# Side-chain swaps in a minibinder against a DinB family protein

The starting design is a 63-residue minibinder that rests its first and third helices against a DinB family protein from Actinocatenispora comari.

Target sequence: MIDTPYAASERDMLLAYLRRQRELVCWKVTGLDDEAARKTSTASGLTIHWLVWHLGGAEYWWLSCRLGGQSPEDGDPGLDPDTATLAELVNDYRNECRRSDEIIAAHQLDDVAADGPPQTLRWMLQHLIEETSRHLGHLDLLCEQADGRTGEAPE

Starting binder: MPRWKYVVAEEALEQYARANGIERFQSPEQILAALRELSGKLPGFTEEDKEEIAELYLRELQA

Modelled complex:
């Protein structure tokens, strides 16, 4: 489900918005021809593969590692955006999102990161919403260039 | 580039920027210099790792 409620608790609203962004990322890029995707980039060099890889990294870093205490090296799936297929990167992103949901379910909004600067789960959720939505906008434009697909959401 | 190296370096660069009053890195050369200063906190990062990270991080900052 990608519809968000008009009213809910802070926790439920943050989760609904994050899940919406994640679903839209997956919707935007799923089924895109891998070769077509690799032919597009921004002027600065961002690619569809890198963006999906990076969004998986953001989920991994903030929730599995910073909040959940996962060692960054030990949990790395080993995918490289320069060689992995887009389908592999999307699957990795979904897996990281599932891990994030397990971590989120075990914490309260005011719980702080396991180490380092004391960002809270509340902060991490808002940050991930912002970052995922921003990069979804980049994906919108790149995917349109790649095969002409458009739209902000499935009907 | 292994995801774990990038996420570790990204956090180190953010902390470095705060500690040194850098609002925004201006060039890949500045980022690479920061990564070299951070070498003691980045064990096992090769020069090739740092060069790749500097390029990727600049791309992210410019997006």

In helix 1, binder R3 forms salt bridges with target D92 and E96, while binder V7 and E11 lie against target W61. Helix 3 meets target L46, W50 and H54. All structures and binding outcomes here are predictions from modeled interfaces, not measurements. Each round alters the current lead, the best design so far.

## Round 1: R to K at position 59

Binder R59 rests against target G45 and L46. What happens with lysine?

Result: Computed binding holds steady, and the starting design stays. Lysine touches target S44 and G45, so either long, positive side chain seems to suit this loop.

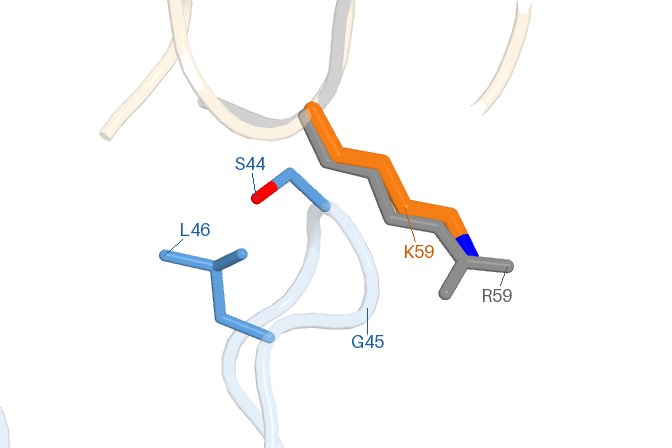
R to K at position 59, old side chain gray and new orange, with target S44, G45 and L46 in blue. The close-ups each come from a single predicted structure, whose polar contacts are dashed; some don't hold up in repeat predictions, and the text doesn't count them.

## Round 2: V to E at position 7

Binder V7 touches target W61. How does a longer, acidic side chain fare?

Result: Computed binding goes up sharply, making this the current lead. Glutamate keeps target W61, reaches G57 and hydrogen-bonds to H54, though binder Y6 leaves target W53. The new bond, impossible for valine's side chain, probably drives the gain.

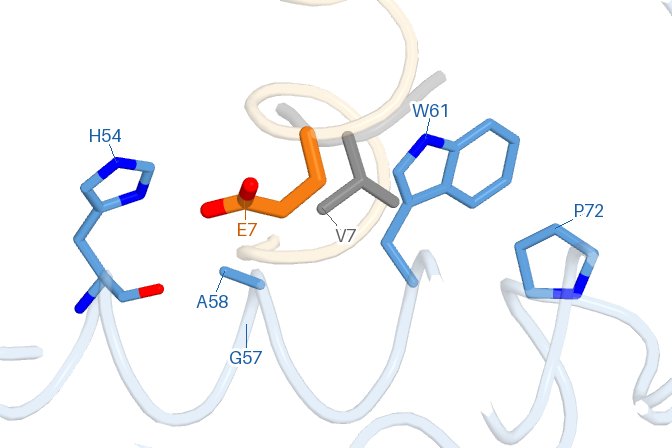
V to E at position 7, with target H54, G57 and W61.

## Round 3: R to E at position 3, Y to F at 6, E to P at 10

Binder R3 pairs with target D92 and E96, binder Y6 touches target W50 and H54, and binder E10 sits near the like-charged target E131. What do these swaps do together?

Result: They are expected to hurt badly and are dropped. No reliable placement emerges. Charge repulsion at position 3 or a helix-breaking proline could contribute, as could the lost hydroxyl.

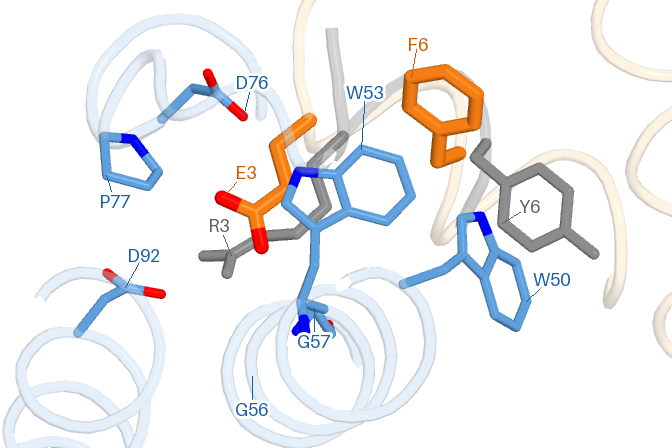
R to E at position 3 and Y to F at 6, overlaid on the earlier pose beside target W50, W53 and D92.

## Round 4: E to W at position 11, Q to V at 15, R to T at 59

Binder E11 hydrogen-bonds to target W61 and Q119 and pairs with target R66. Binder Q15 grazes target P117, and binder R59 lines target S44 to L46. Which way does the prediction move?

Result: Computed binding goes down steeply, and the current lead stands. The variant cannot be placed with confidence, so blaming the lost acid at position 11 is only a guess.

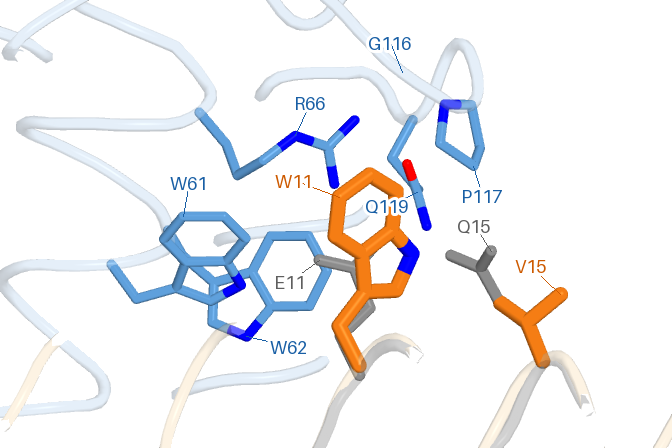
E to W at position 11 and Q to V at 15, overlaid on the earlier pose beside target W61, R66 and P117.

## Round 5: Y to F at position 6

Binder Y6 lies against target W50 and H54. Does its hydroxyl matter?

Result: Removing it is expected to hurt greatly, so tyrosine stays. Phenylalanine touches the same residues, while binder E60 stops packing against target H54. These small shifts do not readily explain the loss.

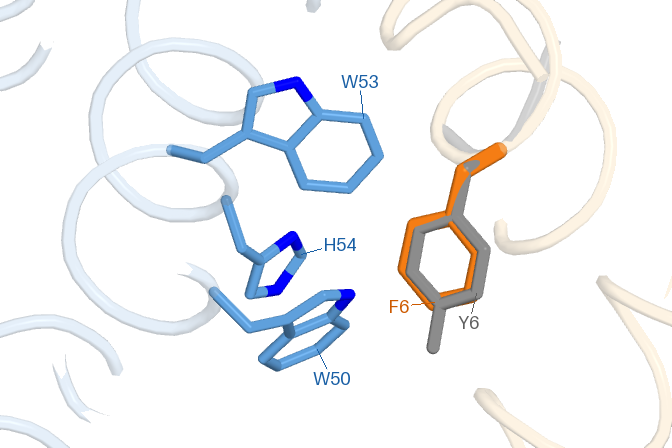
Y to F at position 6, with target W50, W53 and H54.

## Round 6: R to F at position 3, E to N at 7, L to F at 56

Binder R3 bridges to target D92 and E96, binder E7 bonds to target H54, and binder L56 touches target W50. How do two rings and an amide compare?

Result: Computed binding goes down, and the swaps are discarded. Both rings touch target W53, but position 3 loses its salt bridges, and binder positions 7 and 60 lose their bonds to target H54. Added packing apparently cannot replace these polar contacts.

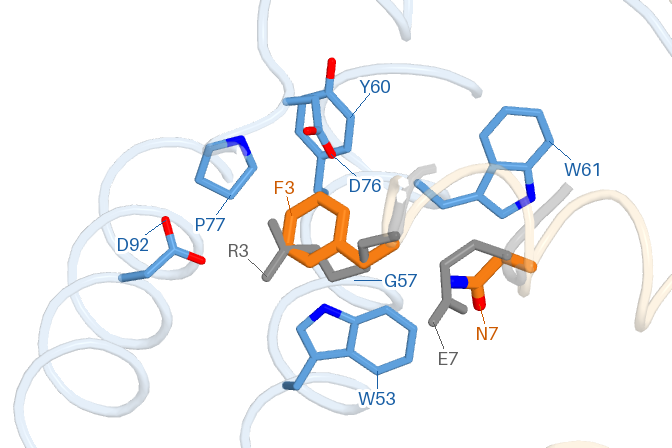
R to F at position 3 and E to N at 7, with target W53, W61 and D92.

## Round 7: R to L at position 3

Besides forming salt bridges, binder R3 lies across target W53, G56, G57 and P77. What if leucine takes its place?

Result: Computed binding goes far down, so arginine remains. Leucine still touches target W53 and G57, but the salt bridges vanish and binder W4 loses target D76. This acidic patch seems to need a positive partner.

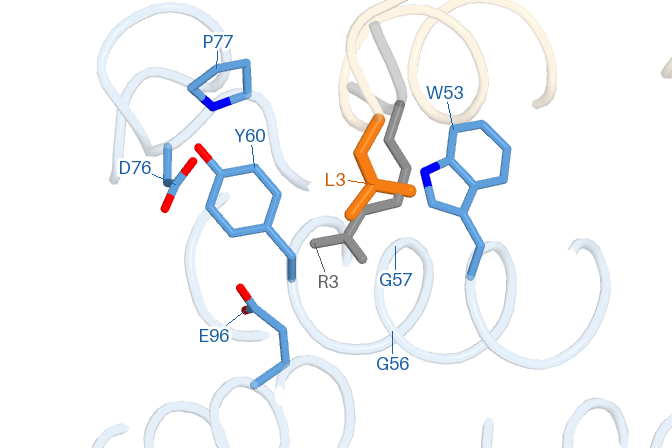
R to L at position 3, with target W53, G57, D76 and E96.

## Round 8: E to R at position 23

Binder E23 sits in a loop with no lasting target contact. What does reversing its charge do?

Result: Computed binding is essentially unchanged, and the swap is not kept. Arginine finds no partner either, probably because the loop lies outside the interface.

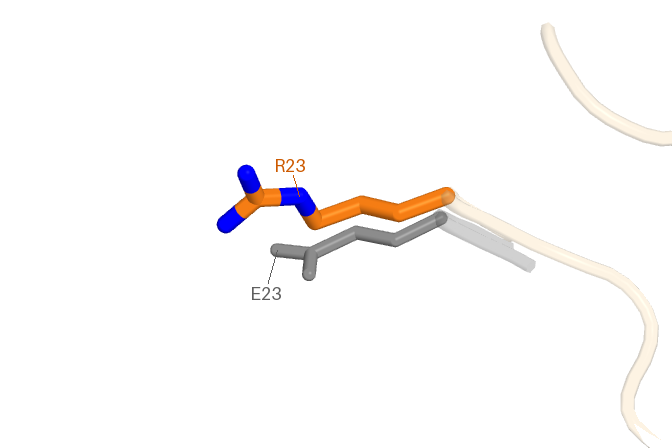
E to R at position 23, with no target residue near enough to draw.

## Round 9: V to K at position 8

In the current lead, binder V8 touches target W61. How does lysine do here?

Result: The swap is expected to help and is carried forward. Lysine also meets target W61, perhaps fitting its long chain along the ring. Binder W4 gains target Y60, while binder R3 packs against target E96 but loses a bond to the target W53 backbone, so the cause is uncertain.

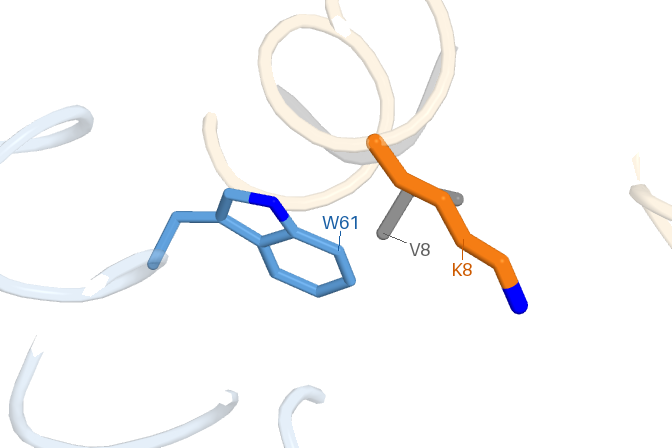
V to K at position 8, with target W61.

## Round 10: M to V at position 1, E to D at 11, L to W at 58

Binder M1 skims target W53, binder E11 engages target W61, W62, R66 and Q119, and binder L58 has no regular target partner. What follows from changing all three?

Result: Computed binding goes up, and all three join the current lead. Aspartate loses target Q119 but keeps the W61 hydrogen bond and R66 salt bridge, and packs against both tryptophans. Binder Q15 settles onto target P117, while positions 1 and 58 gain no contacts. The shorter acid may fit more snugly, but no swap is tested alone.

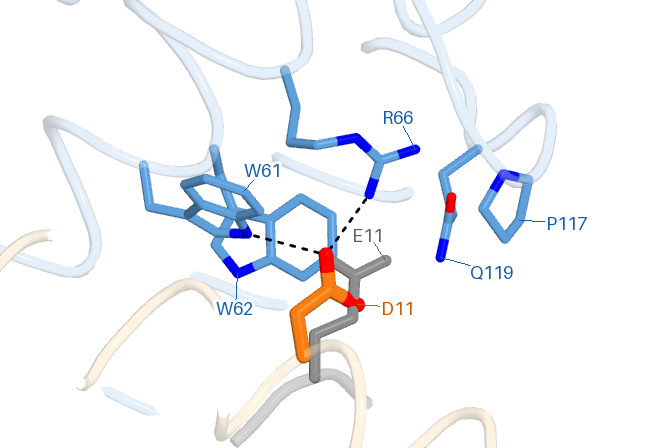
E to D at position 11, with target W61, W62 and R66.

## Round 11: A to I at position 63

Binder A63 touches target L46 and H138. Does more bulk change anything?

Result: Computed binding stays about level, and alanine is retained. Isoleucine adds target T42 and, through its backbone, a hydrogen bond to target R134. Contacts at a possibly mobile chain end may count for little.

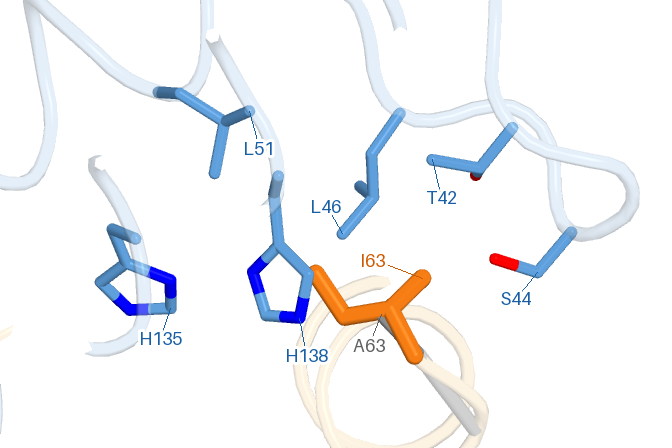
A to I at position 63, with target T42, L46 and H138.

## Round 12: R to K at position 3

Binder R3 pairs with target D92 and E96 and, in the current lead, bonds to the target W53 backbone. How does lysine compare?

Result: Little changes in computed binding, so arginine stays. Lysine lacks that backbone bond but keeps both salt bridges, suggesting that positive charge matters more than arginine's exact shape.

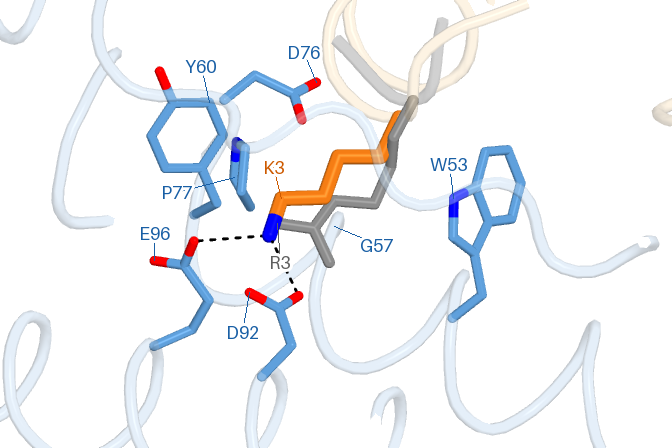
R to K at position 3, with target W53, D92 and E96.

## Round 13: R to E at position 3, W to F at 4, E to K at 60

Binder R3 faces target D92 and E96, binder W4 covers target P72, E73 and D76, and binder E60 hydrogen-bonds to target H54 and H135. What do two charge reversals and a smaller ring bring?

Result: The set is expected to hurt severely and is rejected. With no dependable pose, the cause is unclear, though repulsion at position 3 and lost histidine bonds are plausible.

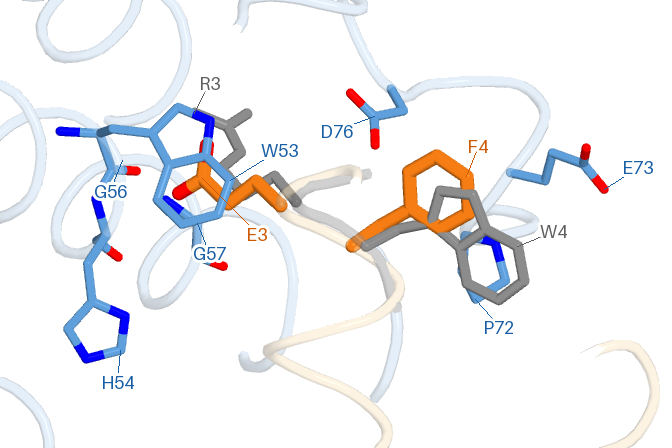
R to E at position 3 and W to F at 4, overlaid on the earlier pose beside target W53, P72 and D76.

## Round 14: E to K at position 7, Q to M at 62, A to E at 63

Binder E7 bonds to target H54, binder Q62 brushes target S44, and binder A63 meets target L46 and H138. How does this combination fare?

Result: Computed binding goes down heavily, and none is kept. Lysine pairs with target E131, the new glutamate hydrogen-bonds to target T42 and S44, and methionine stays peripheral. Position 7's lost bond to target H54 may outweigh these gains, consistent with round 2.

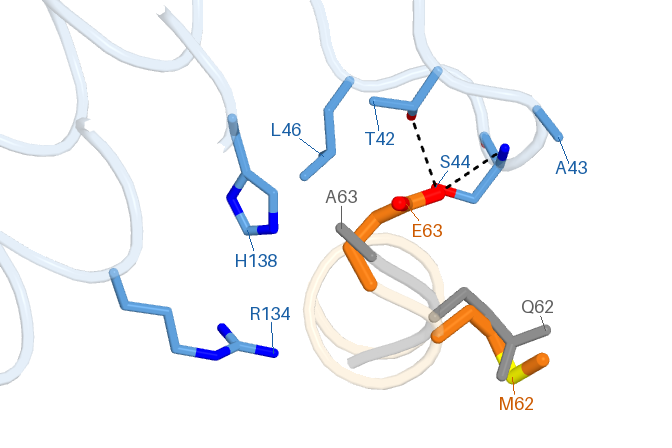
A to E at position 63 and Q to M at 62, with target T42, S44 and H138.

## Round 15: K to Y at position 8, E to K at 14, Q to L at 15

Binder K8 touches target W61, binder E14 grazes target H127, and binder Q15 rests on target P117. What is the effect of replacing them?

Result: These swaps are expected to hurt, so the current lead holds. Each position keeps its partner, and binder Y6 gains target W53. The contacts leave the decline unexplained.

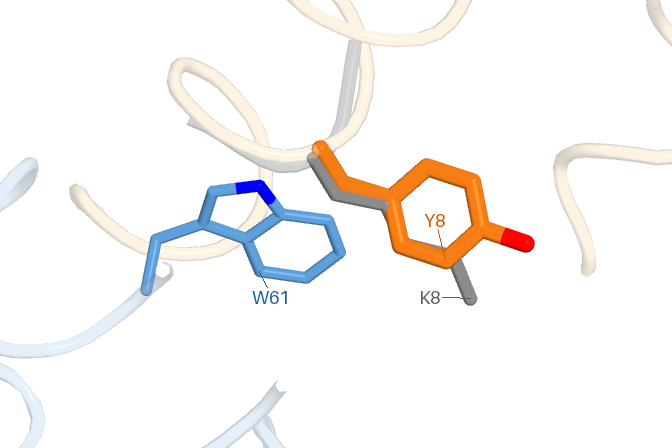
K to Y at position 8, with target W61.

## Round 16: P to E at position 2, W to N at 4, E to L at 14

Binder P2 lightly meets target W53 and D76, binder W4 covers target P72, E73 and D76, and binder E14 skims target H127. Where does the prediction go?

Result: Down goes computed binding, and the swaps are set aside. Glutamate sits near the negative target D76, and leucine makes no lasting contact. Asparagine bonds to the target P72 backbone but loses the E73 contact and the hydrogen bond to D76. Repulsion and the missing large ring may both contribute.

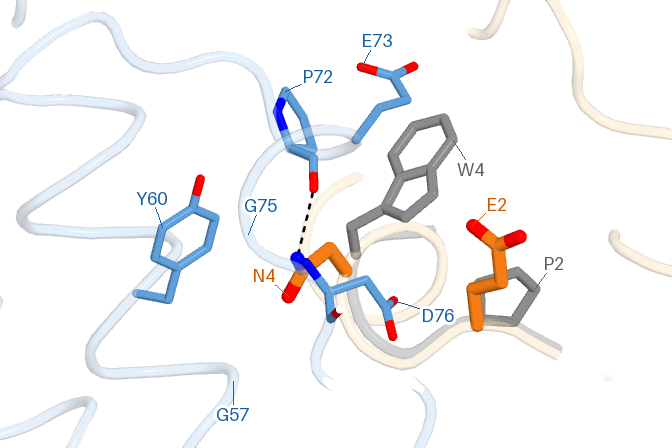
W to N at position 4 and P to E at 2, with target P72, E73 and D76.

## The final design and what this target wants

The best design comes from round 10, with computed binding far above the start. It carries M to V at position 1, V to E at 7, V to K at 8, E to D at 11 and L to W at 58.

Final binder: VPRWKYEKAEDALEQYARANGIERFQSPEQILAALRELSGKLPGFTEEDKEEIAELYWRELQA

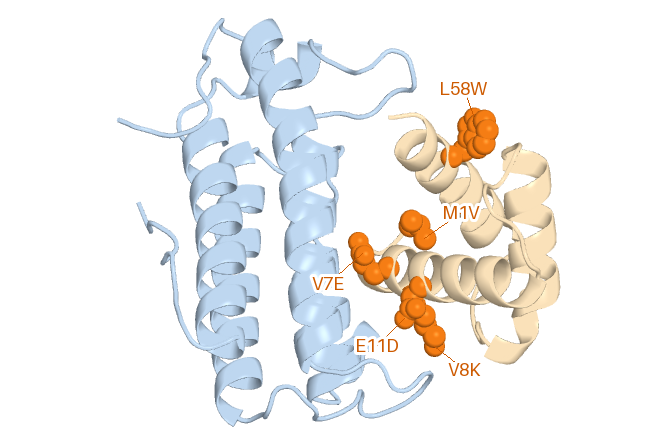
The final complex, target pale blue and binder pale orange, with side chains changed from the start as orange spheres.

The predictions favor arginine or lysine at binder position 3, facing target D92 and E96, tyrosine over phenylalanine at 6, and glutamate at 7 to bond with target H54. Around target W61 and R66, they favor lysine at binder position 8 and an acid at 11, although aspartate is supported only as part of a group. Binder W4 against target P72 to D76, and binder E60 against target H54 and H135, also look worth keeping, on the evidence of combined swaps.

Binder positions 23, 59 and 63 tolerate the single swaps tried. The predictions argue against a neutral or acidic residue at position 3, and against giving up the hydrogen bonds to target H54 for extra contacts elsewhere.